# Designing an antibody Fv against a DUF4625 domain-containing protein

The target is a DUF4625 domain-containing protein from unclassified Bacteroidales.

Target sequence: MITNTSMKIKTPITLMLLCALCACGSSSKEQDKVPPEIIPIGDYASPRNCQVFRRGGTLPFAYAFGDNVELGSFNLEIHNNFDHHTHSTEAGECKQDPVKEPVHPWIFNQDYPIPANLDYYESEIDIPIPTDIDPGEYHFMIRVTDASGWQQLRSVSIRIAE

Starting heavy (HC) and light (LC) chains, each numbered sequentially: VH: EVQLVESGGGLVKPGGSLKLSCAASGFTFSDYRMSWVRQTPEKRLEWVATISRSGSIKYYPDSVKGRFTISRDNAKNSLYLQMSSLRSEDTAMYYCARIGEDPKKLGILDYWGQGTSVTVSS VL: EIVLTQSPALMAASPGEKVTITCSVSLSGRYLRIFWYQQKSETSPKPWIYGTSNLASGVPVRFSGSGSGTSYSLTISSMEAEDAATYYCQQGNNTFSTFGGGTKLEIK

This is the structural model for those sequences.
Amino acid sequence: MITNTSMKIKTPITLMLLCALCACGSSSKEQDKVPPEIIPIGDYASPRNCQVFRRGGTLPFAYAFGDNVELGSFNLEIHNNFDHHTHSTEAGECKQDPVKEPVHPWIFNQDYPIPANLDYYESEIDIPIPTDIDPGEYHFMIRVTDASGWQQLRSVSIRIAE
Amino acid sequence: EVQLVESGGGLVKPGGSLKLSCAASGFTFSDYRMSWVRQTPEKRLEWVATISRSGSIKYYPDSVKGRFTISRDNAKNSLYLQMSSLRSEDTAMYYCARIGEDPKKLGILDYWGQGTSVTVSS
Amino acid sequence: EIVLTQSPALMAASPGEKVTITCSVSLSGRYLRIFWYQQKSETSPKPWIYGTSNLASGVPVRFSGSGSGTSYSLTISSMEAEDAATYYCQQGNNTFSTFGGGTKLEIK
């Protein structure tokens, strides 16, 4: 049963290949049993829950990541929430539109590297919002992975206006 | 060589407004986050504002939030600080500062201008 | 909110004396980084020490930084006349920054 935002995630094939390479090259990876963190920069975070953006505008992403040993990478993913599905990780209640079927939903999925040998990293990325996507409710998913493969997930609810 | 040159300081009455400018040269301005830091007459240093590389994100302490606006024009290599509702405690030397890009030096202000003086007095 | 308290606010040292300036942090954090700046009269501050213990370019080796948790220090192993200045500690990241109140160091 999965009950929180912290979990060890990777495809078995990818993790097996990484573990084989790690067995040949590193003895320190066994020490990192703590998942990385997704945290605000000071008290600032973007996007914020229930934040509204407009088509053709810019979604500024700003969060920090921390780890007890070494960070690896992060992923940003956006998908529609027109059916009002839930994620357990940060989606608070926001004003809901009527349920609808997607016609041309925004789909965004991008991996980002974090420089080696860092236990703290502040990200700053401007994400262009297409002009021709469905307006409505979306989930903004943040995944960070440390150098040992432990992962943390945060979900943020956002709205795209016309 | 990196240069940061502030201007626009002066004497202003409480409740007034003033716009500071900082001209940058010697580096690719749009690659760097920028800050304003002030030094009070008592020689205390206080962070005032930070702006992202593109200008899309702006950060302020509570002491100036809602009264000050940081902005940048990357085509003109210029940083700005719009100050409004000025108070006597805003009297200070205002410095333009560049945030270093080396992740191992996170948060360092690696180059500072000479400052521009703001006096808020009746 | 994090408060940095420097001690002492003012001190003097003779040439050759060991000098230690302290910076206390009201709340420690796992990712806390302490920086030090030197400011001489009528000039802007300069980076002096970054990441708690690393000397900035051009800083003499008689300077060192140390600390962890809530207690940090800048040390001069042997005071020289050119070291007379005000020293500020700072914590923060690329977006949020807090400075100590400063320590004015004079030569006797």

All structures and binding effects here are computed, not measured, and may be mistaken.

## HC R33->L + HC Y59->L

HC R33, in CDR-H1, lies against target E124, and HC Y59, in CDR-H2, against target Y44. Relative to the parent sequence, this variant is predicted to reduce binding.

HC L59 still meets Y44, but HC L33 only grazes E124. Removing a positive charge beside this acidic strand may be the cost, although HC K65 gains a salt bridge to target D43.

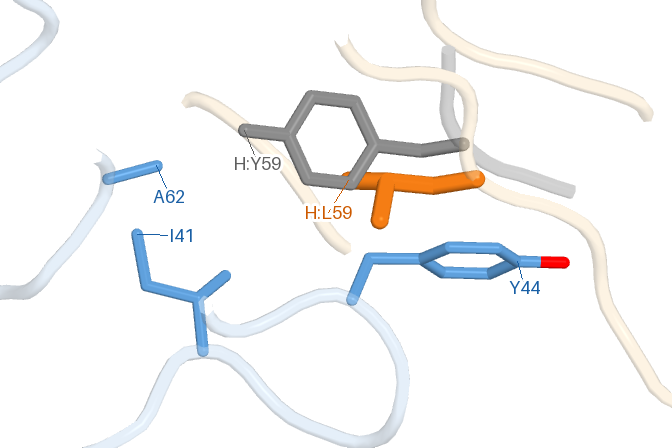
HC Y59->L beside target I41, Y44 and A62, with the old side chain gray, the new one orange and the target blue. Dashes in these pictures mark polar contacts in a single prediction; only those that persist from model to model count as bonds in the text.

## LC Y31->F + LC T95->L

LC Y31, in CDR-L1, nestles among target I39, G66, D119 and Y120, hydrogen bonding to E37 and the D67 backbone. LC T95, in CDR-L3, touches target I41. Modelled with the target, the variant seems about as strong a binder as the parent sequence.

LC F31 gives up both hydrogen bonds but keeps most of the packing, and LC L95 still touches I41. The ring may matter more than its hydroxyl.

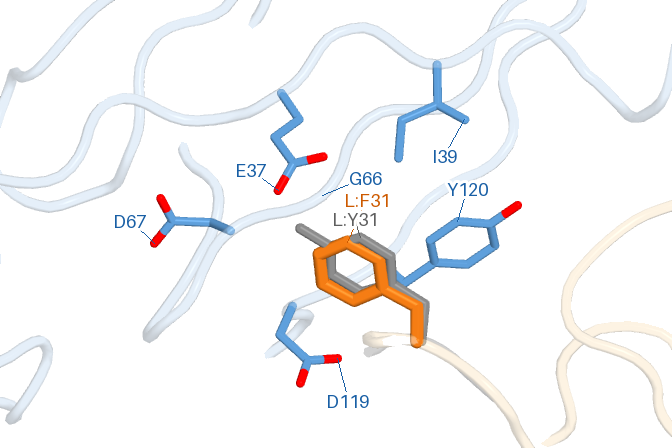
LC Y31->F among target E37, I39, G66, D67, D119 and Y120.

## HC I99->R + LC Y31->F

HC I99, in CDR-H3, has no lasting target contact, while LC Y31 occupies the pocket by target I39 and Y120. The predicted effect of this pair is essentially nil.

LC F31 stays in the pocket. HC R99 forms a salt bridge to target E122, but LC N93 loses E122 and HC R33 loses E124, so gains and losses may cancel.

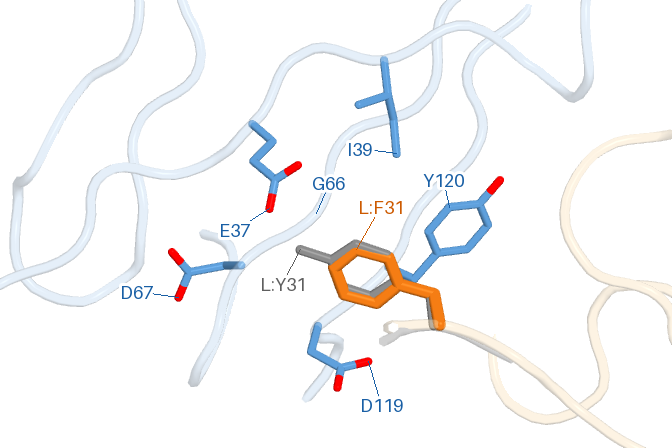
LC Y31->F with target E37, I39, G66, D67, D119 and Y120.

## HC P103->Y + LC Y31->E

HC P103, in CDR-H3, rests on target L118, and LC Y31 hydrogen bonds to target E37. What this variant does to predicted binding is reduce it sharply.

The model finds no reliable placement, so new contacts cannot be read. Glutamate near target E37 and D119 could be repelled, and replacing proline could reshape CDR-H3.

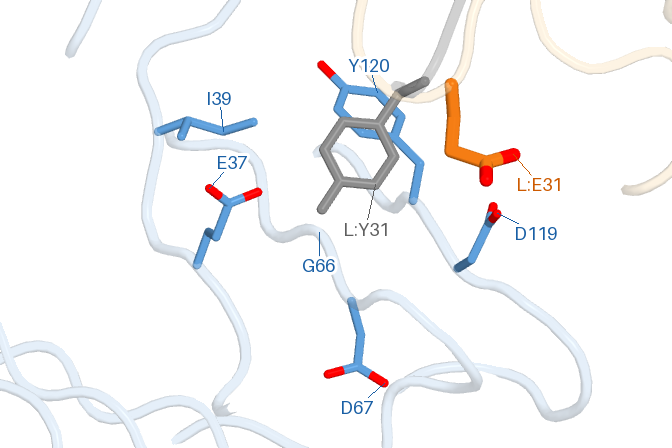
LC Y31->E, laid onto the parent sequence's pose, near target E37, I39, G66, D67, D119 and Y120.

## HC S52->G + HC Y59->H

In CDR-H2, HC S52 touches target E124 and HC Y59 touches target Y44. In the modelled complex, this variant appears to be a weaker binder.

HC H59 keeps Y44, but HC G52 hardly reaches E124. Farther away, HC L106 loses target Y120 and E122, and LC N94 loses its backbone hydrogen bond to E122. A more flexible CDR-H2 might let the interface shift.

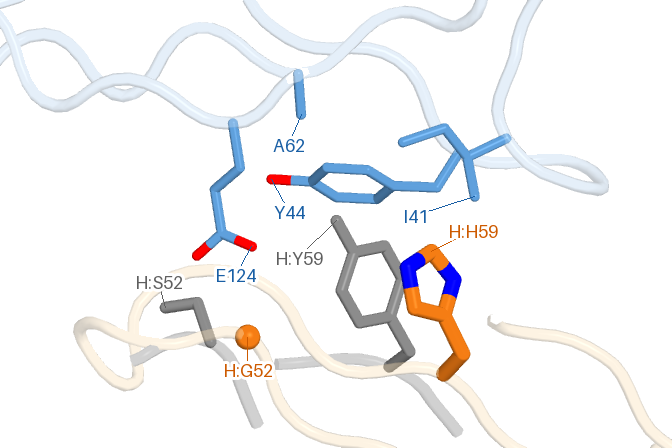
HC Y59->H and HC S52->G near target I41, Y44, A62 and E124.

## LC Y31->I + LC R33->I

LC Y31 fills its pocket, and nearby LC R33 forms a salt bridge with target D119. The prediction for these changes is strongly unfavorable.

LC I31 touches only D119, LC I33 makes no stable contact, and several HC contacts disappear. Hydrophobicity alone probably cannot replace a flat ring and a charge pair.

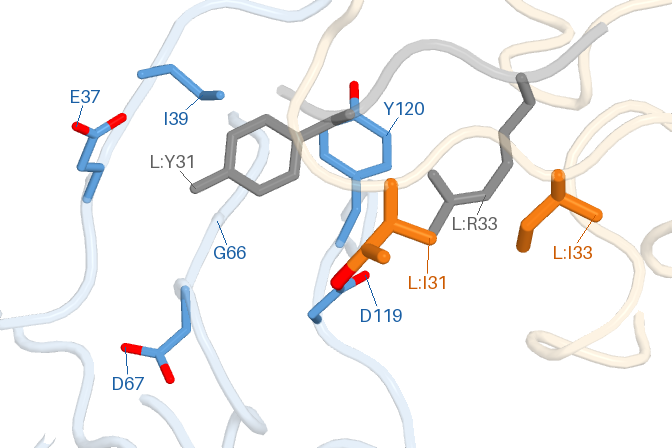
LC Y31->I and LC R33->I near target E37, I39, G66, D67, D119 and Y120.

## HC I57->V + LC Y31->V

HC I57, in CDR-H2, leans on target Y44 and P60, while LC Y31 spans target I39 and Y120. This variant is expected to weaken binding greatly.

No dependable pose emerges. Both side chains shrink, and valine at LC 31 plausibly leaves the pocket underfilled.

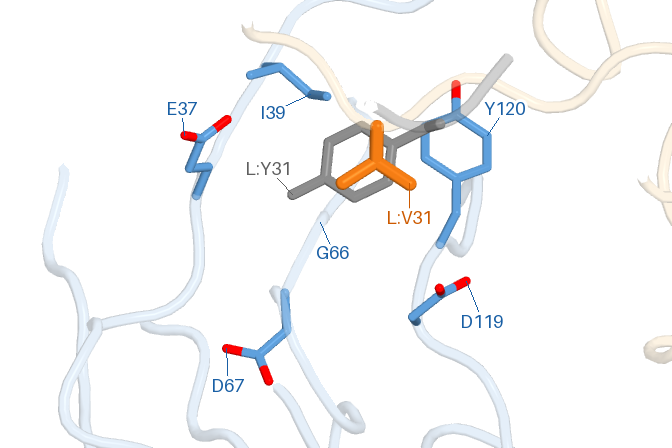
LC Y31->V with target E37, I39, G66, D67, D119 and Y120.

## HC S54->E + HC L106->W

HC S54, in CDR-H2, hydrogen bonds to target D126. HC L106, in CDR-H3, covers target Y120 and E122. As modelled, the variant looks like a weaker binder.

HC W106 additionally reaches target Y121, but HC E54 sits against D126 without the hydrogen bond. Adjacent negative charges may outweigh the extra packing, or tryptophan may be too bulky.

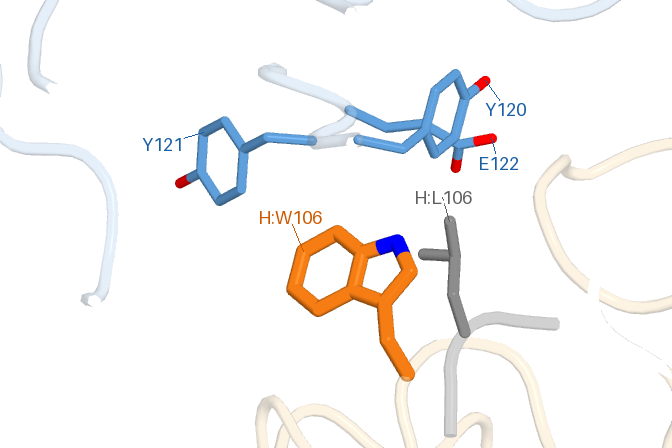
HC L106->W against target Y120, Y121 and E122.

## HC R33->L + LC R33->P

HC R33 contacts target E124, and LC R33 pairs with target D119. The computed effect is very unfavorable.

HC L33 scarcely meets E124, LC P33 lets go of D119, and LC Y31 loses its hydrogen bond to the target D67 backbone. This acidic surface probably favors both arginines, and proline may also distort CDR-L1.

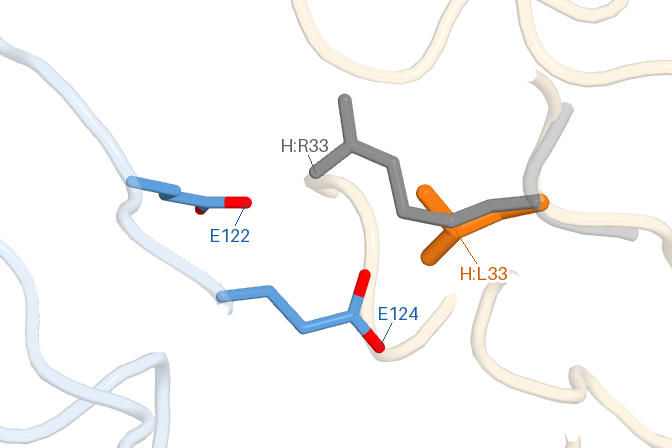
HC R33->L near target E122 and E124.

## HC L106->P + LC Y31->F

HC L106 lies over target Y120 and E122, and LC Y31 sits on the other side of the interface's light-chain contacts with Y120, touching I39 and G66 too. This variant improves predicted binding and becomes the parent sequence.

Both new residues preserve the old packing. HC K104 now reaches target L118, LC N93 touches target I41, and LC T95 hydrogen bonds to the I41 backbone. Proline may stiffen CDR-H3 usefully. LC F31 also appears in two neutral variants, but neither change is tested alone.

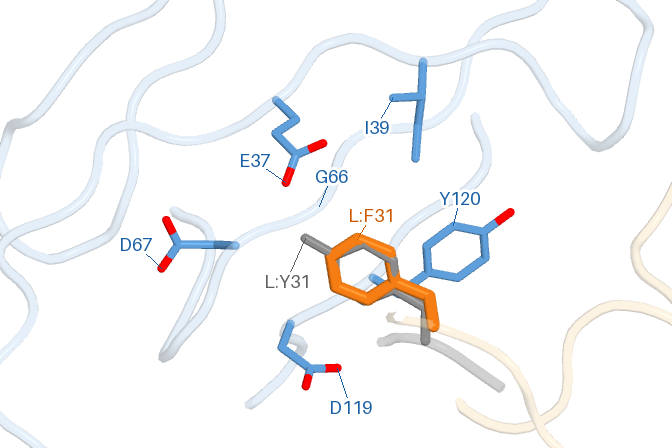
LC Y31->F amid target E37, I39, G66, D67, D119 and Y120.

## HC I57->V + LC N94->A

HC I57 touches target Y44 and P60. LC N94, in CDR-L3, hydrogen bonds to target E122 through both backbone and side chain. Modelled in complex, this variant seems to bind less well than the new parent sequence.

HC V57 trades P60 for target A62, LC A94 releases E122, and HC R53 loses its backbone hydrogen bond to target E124. The lost hydrogen bonds are a plausible cause.

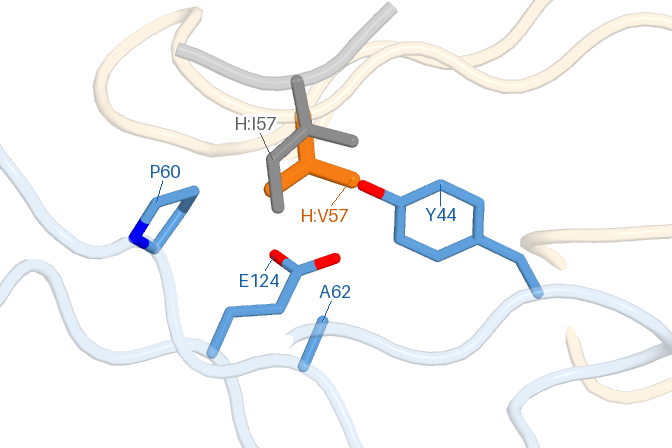
HC I57->V near target Y44, P60, A62 and E124.

## HC K104->R + LC R30->N

HC K104, in CDR-H3, rests against target L118, and LC R30, in CDR-L1, forms a salt bridge with target E37. The pair is predicted to be unfavorable.

HC R104 retains L118, whereas LC N30 has no persistent contact. The missing charge pair is the likelier explanation.

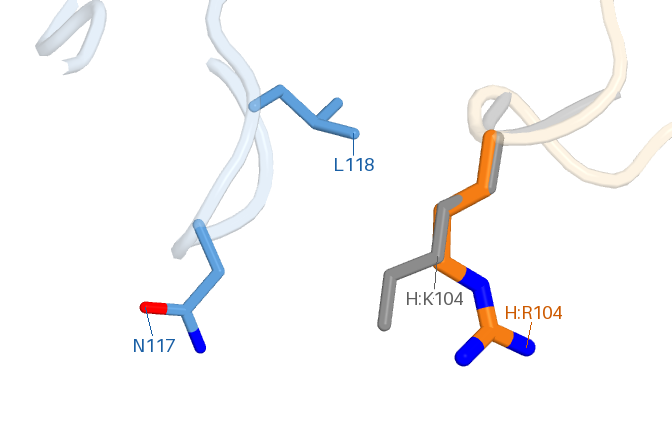
HC K104->R beside target N117 and L118.

## HC Y59->P + LC F96->L

HC Y59 contacts target Y44, while LC F96, in CDR-L3, only brushes target I41 and D43. This variant is computed to strengthen binding, and both changes join the parent sequence.

LC L96 makes no lasting contact. HC P59 touches both D43 and Y44, HC T50 and S52 close in on Y44, and the HC R33 salt bridge moves from target E124 to E122. Compact proline may make room around Y44 in a way leucine and histidine do not, though LC L96 could also contribute.

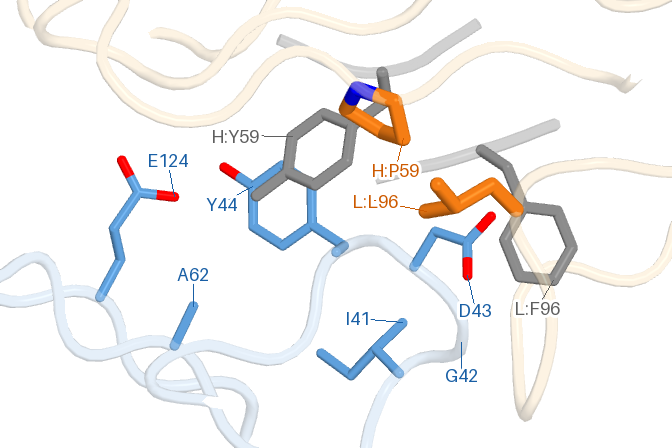
HC Y59->P and LC F96->L near target I41, G42, D43, Y44, A62 and E124.

## HC P59->Y + LC N93->F

HC P59 lies against target D43 and Y44, and LC N93, in CDR-L3, barely reaches target Y120. In the model, this variant appears to be a much weaker binder.

LC F93 gains packing and a backbone hydrogen bond with Y120, and HC Y59 hydrogen bonds to target E124. However, HC T50 and S52 lose Y44. That fits the idea that Y44 needs room, although the added bulk at LC 93 may share the blame.

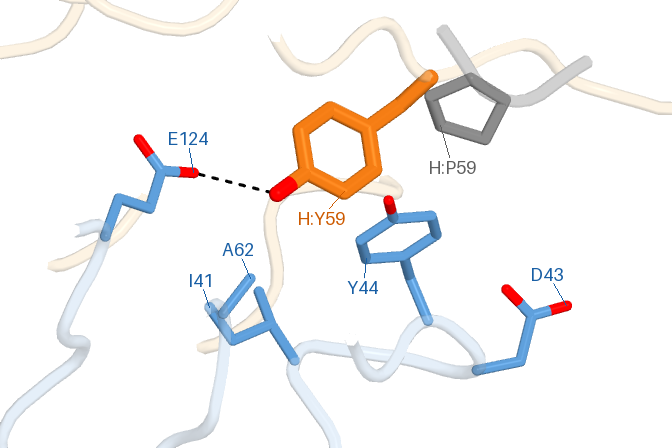
HC P59->Y near target I41, D43, Y44, A62 and E124.

## What this target wants

The best design carries HC Y59->P + HC L106->P + LC Y31->F + LC F96->L and is predicted to bind better than the start.

Final sequence: VH: EVQLVESGGGLVKPGGSLKLSCAASGFTFSDYRMSWVRQTPEKRLEWVATISRSGSIKPYPDSVKGRFTISRDNAKNSLYLQMSSLRSEDTAMYYCARIGEDPKKPGILDYWGQGTSVTVSS VL: EIVLTQSPALMAASPGEKVTITCSVSLSGRFLRIFWYQQKSETSPKPWIYGTSNLASGVPVRFSGSGSGTSYSLTISSMEAEDAATYYCQQGNNTLSTFGGGTKLEIK

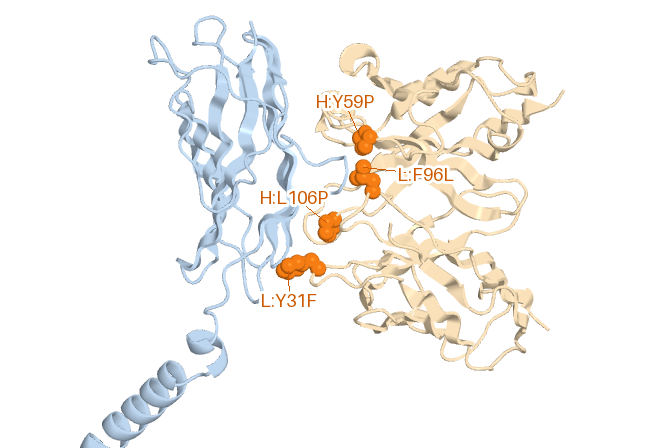
The final complex, with the target pale blue, the binder pale orange and side chains that differ from the start as orange spheres.

The predictions favor positive charges facing the target's acids: LC R30 at E37, LC R33 at D119, HC R33 at E122, HC R53 at E124 and HC K65 at D43. Small, neutral HC S54 suits target D126.

They also favor an aromatic ring at LC 31, against target I39, G66 and Y120, with the hydroxyl apparently optional. Target Y44 is best enclosed by proline at HC 59 alongside HC T50, S52 and I57, while prolines at HC 103 and 106 cover target L118 through E122.

With the caveat that every change is tested in a pair, the predictions argue against removing the interface arginines, placing glutamate beside the target's acids, or replacing the LC 31 ring with a branched aliphatic side chain.